Side-chain recognition between a minibinder and a DUF1573 domain-containing protein

The target is a DUF1573 domain-containing protein from Segatella buccae, possibly a single domain of it.

Target sequence: MIKDENWEWKFIFKEKKKILLHQYKDTITTFFDYYNYTDKVQLIDTIKTSCGCTKVRYPHKPIRVGEKGKIFISIDVTNDSGYFGKTIAVYFHEQKPIMLRVLGKKEYRETRIDN

Starting binder sequence: GEETEAATIMFFIIQAALKNGLKRKAYDYENFLFNASPKELEKILRKNGLSEKQVKLIRKFVKKEKEFLEQ

Predicted structure:
Amino acid sequence: MIKDENWEWKFIFKEKKKILLHQYKDTITTFFDYYNYTDKVQLIDTIKTSCGCTKVRYPHKPIRVGEKGKIFISIDVTNDSGYFGKTIAVYFHEQKPIMLRVLGKKEYRETRIDN
Amino acid sequence: GEETEAATIMFFIIQAALKNGLKRKAYDYENFLFNASPKELEKILRKNGLSEKQVKLIRKFVKKEKEFLEQ
């Protein structure tokens, strides 16, 4: 007998992809909203990023059933040109990671006057 | 779905490259892959042992993401 291995837990990110056009700054900040829609406490073991330019802030305590919150993202895009895509892998305890993406386009100000 | 699979595969390729001493830095290599020509991207993916199905999946994923940005 084959058990259903596709038992879905519903820890919800409101969005898994942010699209941030017209970025003139060298540091981008954003966030991903989450909701623990499961019947269990959830724990984020770690968050891994695809580059050291991405810093994350997230709860290190267990997330209670029904709890909402945010994962805050700060990305240094000083060395990016044109299009960029950054990946944030959220590792919940004993689970496959959930992938979040931040996409954008680096824009340059051409009229800036430096002293 | 397919987007999650593609993003996961790309993430692990980047992590493996960092562990195996590729000269490109972490935040340079992801940007390099995202902006690579289709030909360069395919070459890298095949070098990492991906199937033709996986190569097509990732090419479609990257192309679709860039299309969102070209507005």

Every structure here is predicted, and every judgment of binding is computed from those structures rather than measured.

(1) The starting design, which serves as the current lead, receives F11N and F68I and comes out behind in the prediction. In the binder's first helix, F11 lies against target K48, T49, S50, T87, A89 and M99, whereas the small, polar N11 finds no lasting partner. In the fourth helix, I68 reaches target I19, where F68 has no stable contact. Losing the broad aromatic surface at position 11 is the likelier cause, although the pairing leaves this unproven. Neither substitution is kept.

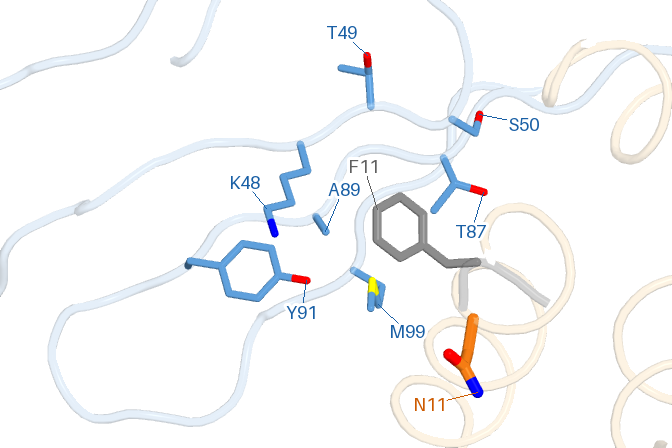
F11N beside target S50, T87, A89 and M99, with the old side chain gray, the new one orange and target residues blue. Each close-up shows one of several predicted models, with close polar atoms joined by dashes; a bond that most other predictions lack is treated as absent in the text.

(2) With E30Q and E65K, predicted binding is greatly reduced. Binder E30, in the second helix, hydrogen-bonds to target S50 and T87, and both it and E65, in the fourth, form salt bridges with target R101. The variant cannot be placed reliably on the target. Neutralizing one acid and reversing the other's charge plausibly makes the approach to R101 unfavorable. The starting design stays.

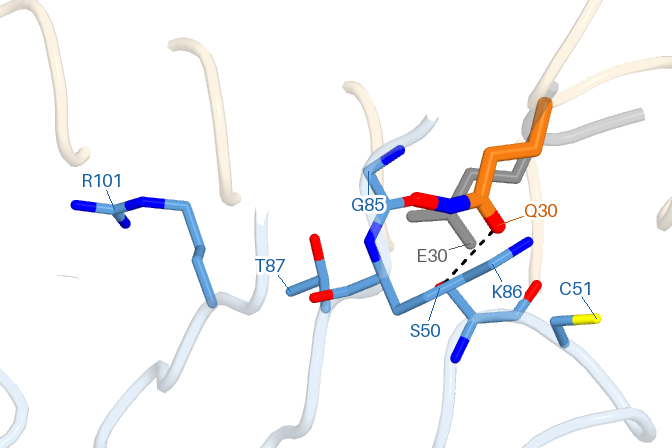
E30Q with target S50, K86, T87 and R101.

(3) Combining F11R and F61W is predicted to diminish binding sharply. The first puts a charge where binder F11 meets target A89 and M99; the second enlarges a fourth-helix ring resting against target R101. Burial of charge or crowding could be responsible, but no trustworthy complex emerges to distinguish them. Both are discarded.

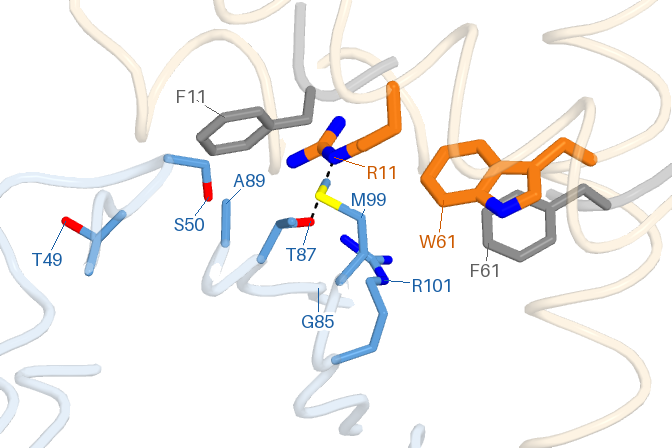
F11R and F61W near target T87, A89, M99 and R101.

(4) The single substitution L69V comes out ahead in the prediction. Near the end of the binder's fourth helix, L69 touches target Y83, L103 and G104. Valine retains these, adds target K105 and makes a backbone hydrogen bond to target K18, while binder E65 gains a salt bridge with target K16. A shorter hydrophobic side chain may let the helix end settle closer. This variant becomes the current lead.

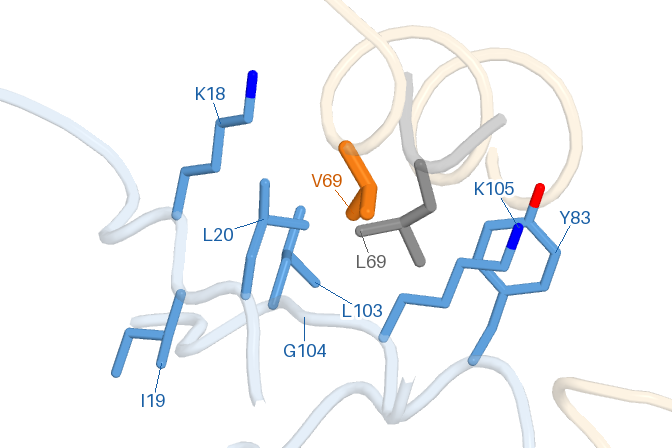
L69V among target K18, Y83, L103, G104 and K105.

(5) Y27F together with E30Y falls far behind the current lead in the prediction. In the second helix, binder Y27 hydrogen-bonds to target N79, and phenylalanine lacks its hydroxyl. Tyrosine at 30 replaces the acid serving target S50, T87 and R101 with a bulky neutral ring. The binding arrangement becomes uncertain, so poor fit at 30 is only a suspicion. Neither change is retained.

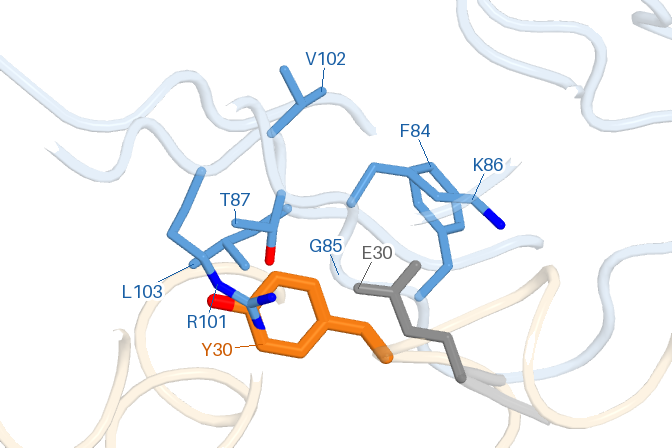
E30Y overlaid on the earlier design's pose, near target G85, K86, T87 and R101.

(6) After F12T and E65T, predicted binding is essentially unchanged. Binder F12 only grazes target Y91, so little is lost when T12 makes no contact. T65 gives up the salt bridges to target K16 and R101, but hydrogen-bonds to R101 and still meets L103. A neutral polar residue appears adequate here, perhaps helped by binder N31 finding new partners in target D80, F84 and G85. The current lead stands.

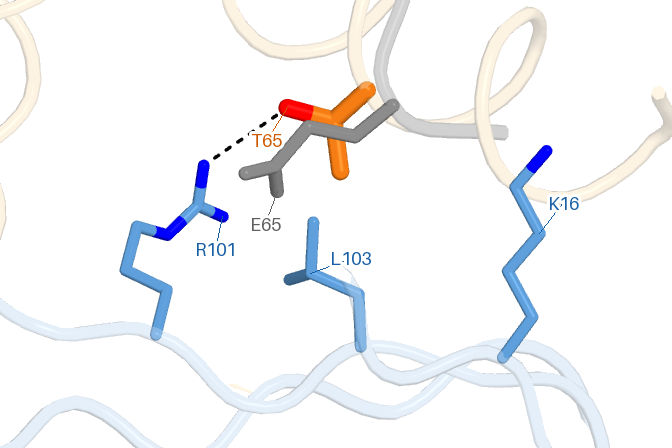
E65T with target K16, R101 and L103.

(7) The pair A7S and L18M leaves the prediction about level. Both lie in the first helix. Binder A7 rests against target M99, while serine only brushes M99 and R101. Methionine at 18, like leucine, remains at the fringe of target S50. Such light contacts probably contribute little, and the pair is not adopted.

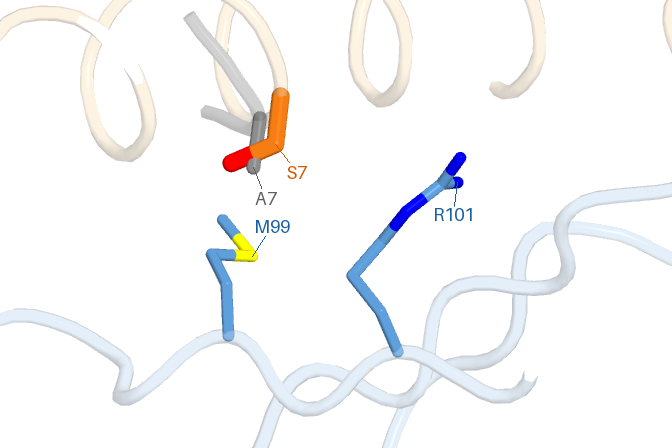
A7S beside target M99 and R101.

(8) N31S, in the second helix, makes no appreciable difference to predicted binding. Binder N31 hydrogen-bonds to the backbone of target S81; serine bonds instead to the G85 backbone and touches F84. Elsewhere, binder E30 and F34 gain packing while V69 loses its bond to target K18. This stretch of target backbone seems to offer alternative partners for small polar side chains. N31 stays.

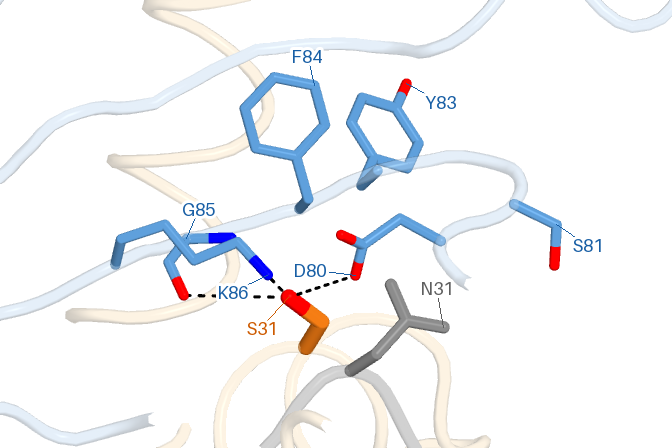
N31S alongside target S81, F84 and G85.

(9) A variant carrying Y27Q and F34L draws level with the current lead in the prediction. Binder Q27 touches target C51 in place of tyrosine's partner, N79. Further along the second helix, F34 covers target Y83, F84 and G85, while leucine meets only F84. Binder N31 again shifts toward target D80 and G85. Neither aromatic ring appears indispensable, but the pair is not carried forward.

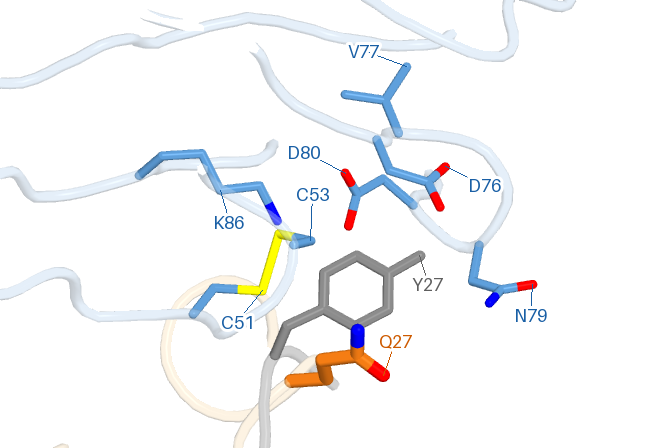
Y27Q near target C51, N79 and D80.

(10) When E30R is combined with E65D, predicted binding is severely reduced. Arginine puts a positive charge where binder E30 lies near target K86 and R101, and aspartate shortens the acid reaching target K16 and R101. No dependable placement is found. Since position 65 tolerates threonine in variant 6, repulsion at 30 is the more plausible explanation. Both glutamates remain.

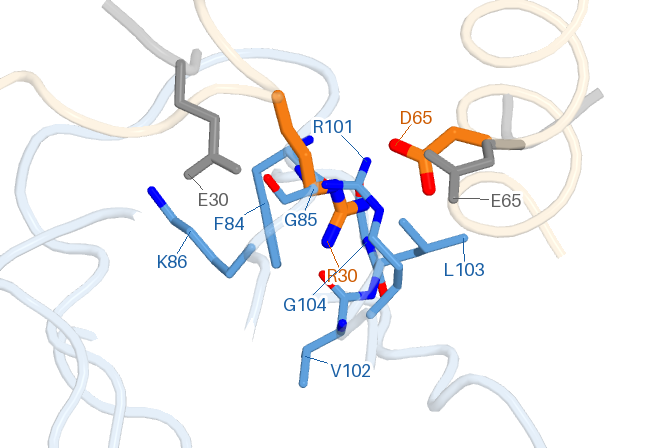
E30R and E65D overlaid on the earlier design's pose, near target K86, R101 and L103.

(11) On its own, E30S is predicted to diminish binding. Binder S30 merely skims target S50, G85 and K86, without glutamate's hydrogen bonds to S50 and T87 or its salt bridge to R101. Binder F61 also loses touch with target R101. This isolates position 30 and suggests that its reach and charge matter. The milder penalty than in variants 2, 5 and 10 may reflect serine's small size or the absence of a second substitution. E30 is kept.

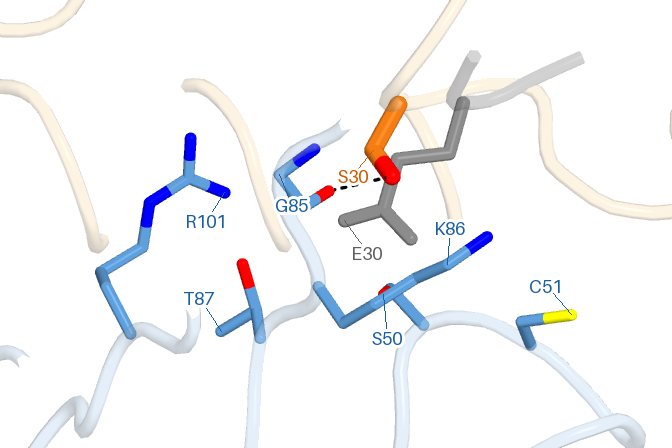
E30S with target S50, K86, T87 and R101.

(12) K66Y, in the fourth helix, comes out far behind in the prediction. Binder K66 lies against target Y83, and with tyrosine there the model no longer settles on a credible complex. A rigid ring may fit poorly where a flexible chain is accommodated, but this modest contact does not explain so large an effect. Lysine stays.

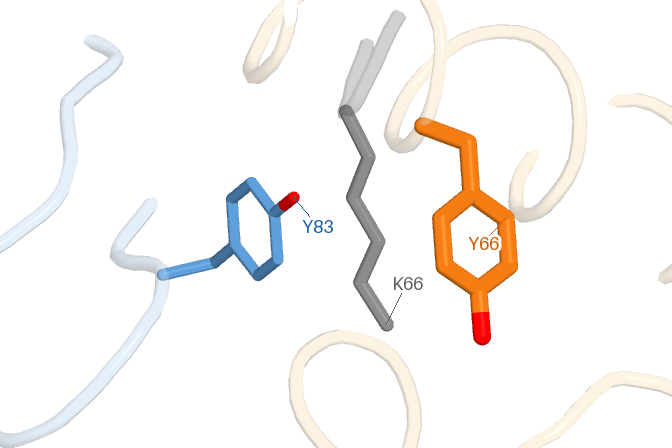
K66Y overlaid on the earlier design's pose, beside target Y83.

(13) Introducing L18R and D28Y is predicted to boost binding. Binder L18 hardly reaches target S50, whereas the long arginine hydrogen-bonds to the T49 backbone, a role that binder Q15 gives up. In the second helix, Y28 lies against target N79, which aspartate only skirts. The gain comes despite binder E30 losing its salt bridge with target R101. Either new contact could contribute, and both substitutions enter the current lead.

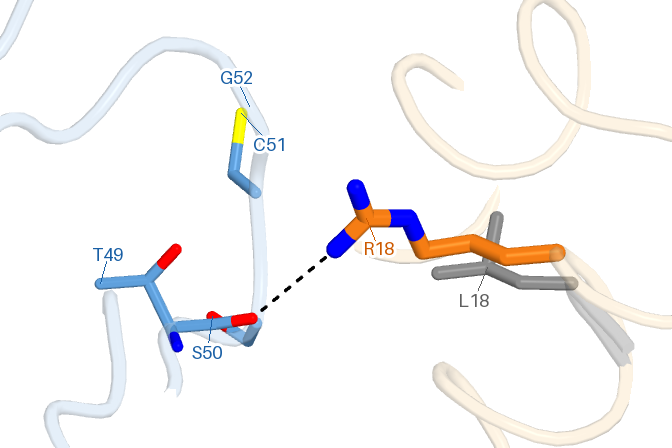
L18R beside target T49, S50, C51 and G52.

(14) The same positions next receive R18T and Y28R, and predicted binding is effectively unchanged. Neither new binder residue holds a contact, so the bond to target T49 and the packing against target N79 both disappear. The contacts do not explain this tolerance, which cautions against treating either as essential. R18 and Y28 stay.

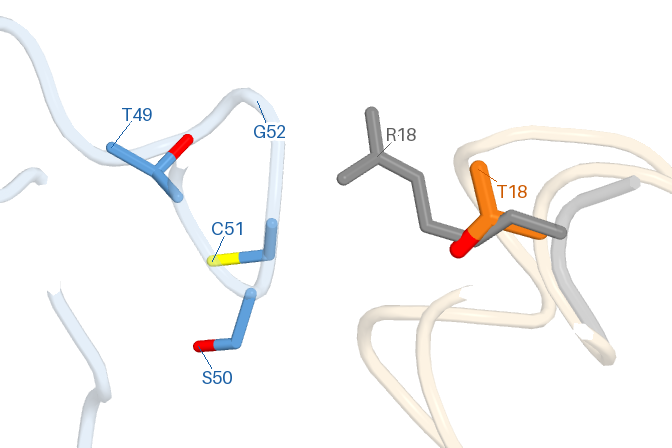
R18T near target T49 and S50.

(15) With F61I and F68M in the fourth helix, the design comes out behind in the prediction. Binder I61 loses phenylalanine's contact with target R101. F68, which in the current lead lies against target K16 and L103, gives way to a methionine touching I19. Binder N31 and N35 also lose hydrogen bonds around target S81, although the first helix gains contacts. Lost aromatic packing may be responsible, but neither substitution can be singled out. Both are dropped.

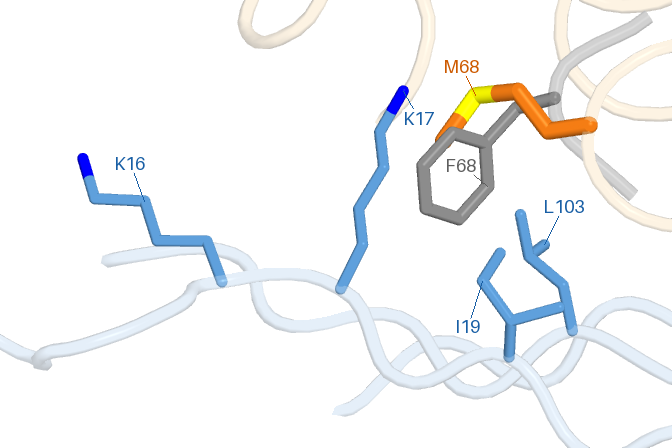
F68M with target K16, I19 and L103.

(16) Predicted binding is improved by T4Q together with F34L. Early in the first helix, binder T4 has no consistent partner; the longer glutamine reaches target E15 and M99 and hydrogen-bonds to the M99 backbone. Binder L34 keeps contact with target Y83 and F84 but releases G85, which binder E30 now touches. Because F34L also appears in the level variant 9, Q4 is the more tempting explanation, though it is never tested alone. Both join the current lead.

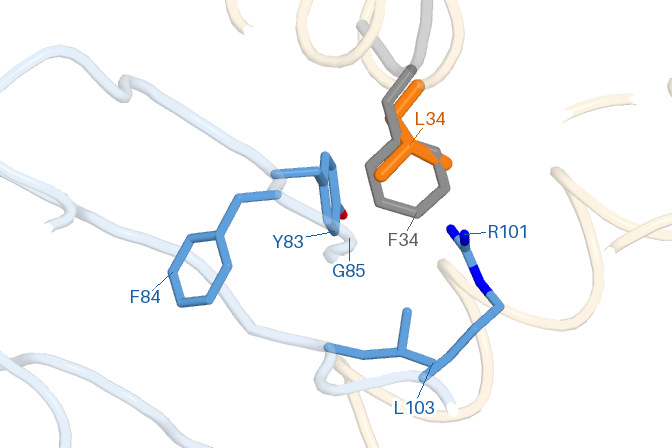
F34L against target Y83, F84 and G85.

(17) For E70V, at the end of the fourth helix, predicted binding is reduced. Binder E70 lies against target Y83, hydrogen-bonds to it and forms a salt bridge with target K105. Valine preserves only the packing, and binder N31 also loses its bond to the Y83 backbone. The carboxylate's polar interactions appear to matter, so E70 is retained.

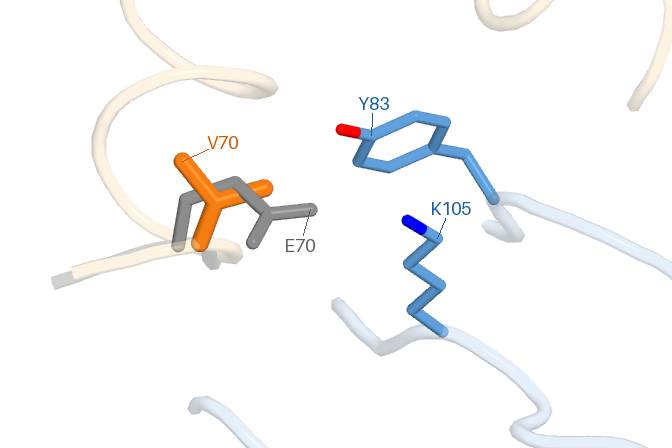
E70V with target Y83 and K105.

(18) F61L alone leaves predicted binding about where it is. Binder L61 loses the ring's contact with target R101, suggesting that this contact is dispensable. That shifts suspicion in variant 15 toward F68M, although the branched isoleucine need not behave like leucine. The current lead is unaltered.

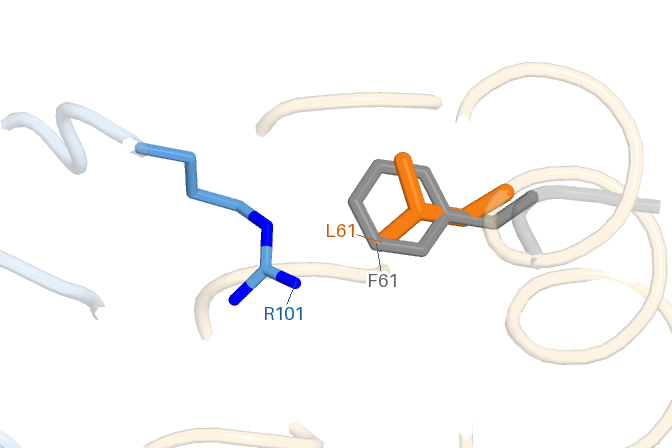
F61L beside target R101.

(19) E70D paired with Q71N comes out even in the prediction. Binder D70 preserves the interactions with target Y83 and K105, while the terminal N71 loses a backbone hydrogen bond to target K18. Binder N31 loses its bond to target Y83, as in variant 17, yet without a net penalty. This supports the inference that position 70 needs an acid, of either length. Neither substitution is adopted.

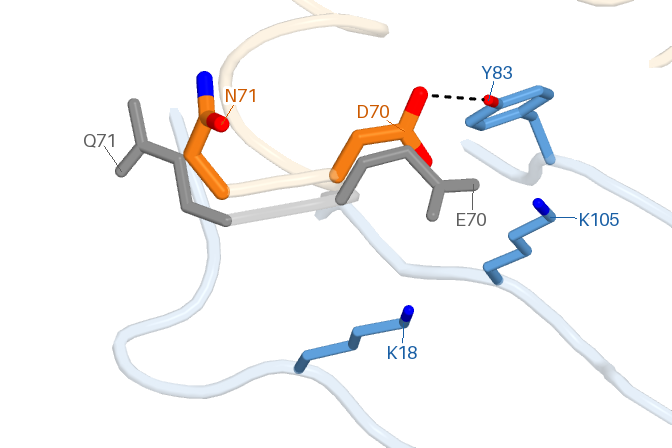
E70D and Q71N near target K18, Y83 and K105.

The best design overall is variant 16, which carries T4Q, L18R, D28Y, F34L and L69V. It comes out far ahead of the starting design in the prediction, with a confidently modelled interface.

Final binder sequence: GEEQEAATIMFFIIQAARKNGLKRKAYYYENFLLNASPKELEKILRKNGLSEKQVKLIRKFVKKEKEFVEQ

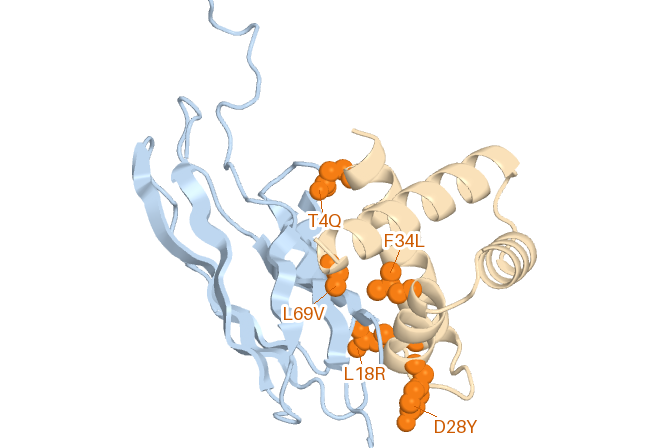
The whole final complex, with the target pale blue, the binder pale orange and side chains that differ from the start shown as orange spheres.

Against this target, the predictions favor a large hydrophobic side chain at binder position 11, covering the surface around target T49, S50, T87, A89 and M99. They favor glutamate at 30, which in the final model bonds to target S50 and pairs with K86. In the fourth helix they prefer a compact valine at 69, against target Y83 and L103, and an acid at 70 for Y83 and K105. Lysine at 66 is worth preserving, as is phenylalanine at 68, on less direct evidence.

Long polar side chains that reach the target's backbone, Q4 to M99 and R18 to T49 and S50, accompany predicted gains, but only in paired substitutions, and R18 proves replaceable. Binder positions 27, 31, 34, 61 and 65 allow some latitude. The predictions disfavor serine at 30, tyrosine at 66 and valine at 70. Combined substitutions also warn against polar or charged residues at 11, a neutral or bulky replacement at 30, and positive charge facing target R101.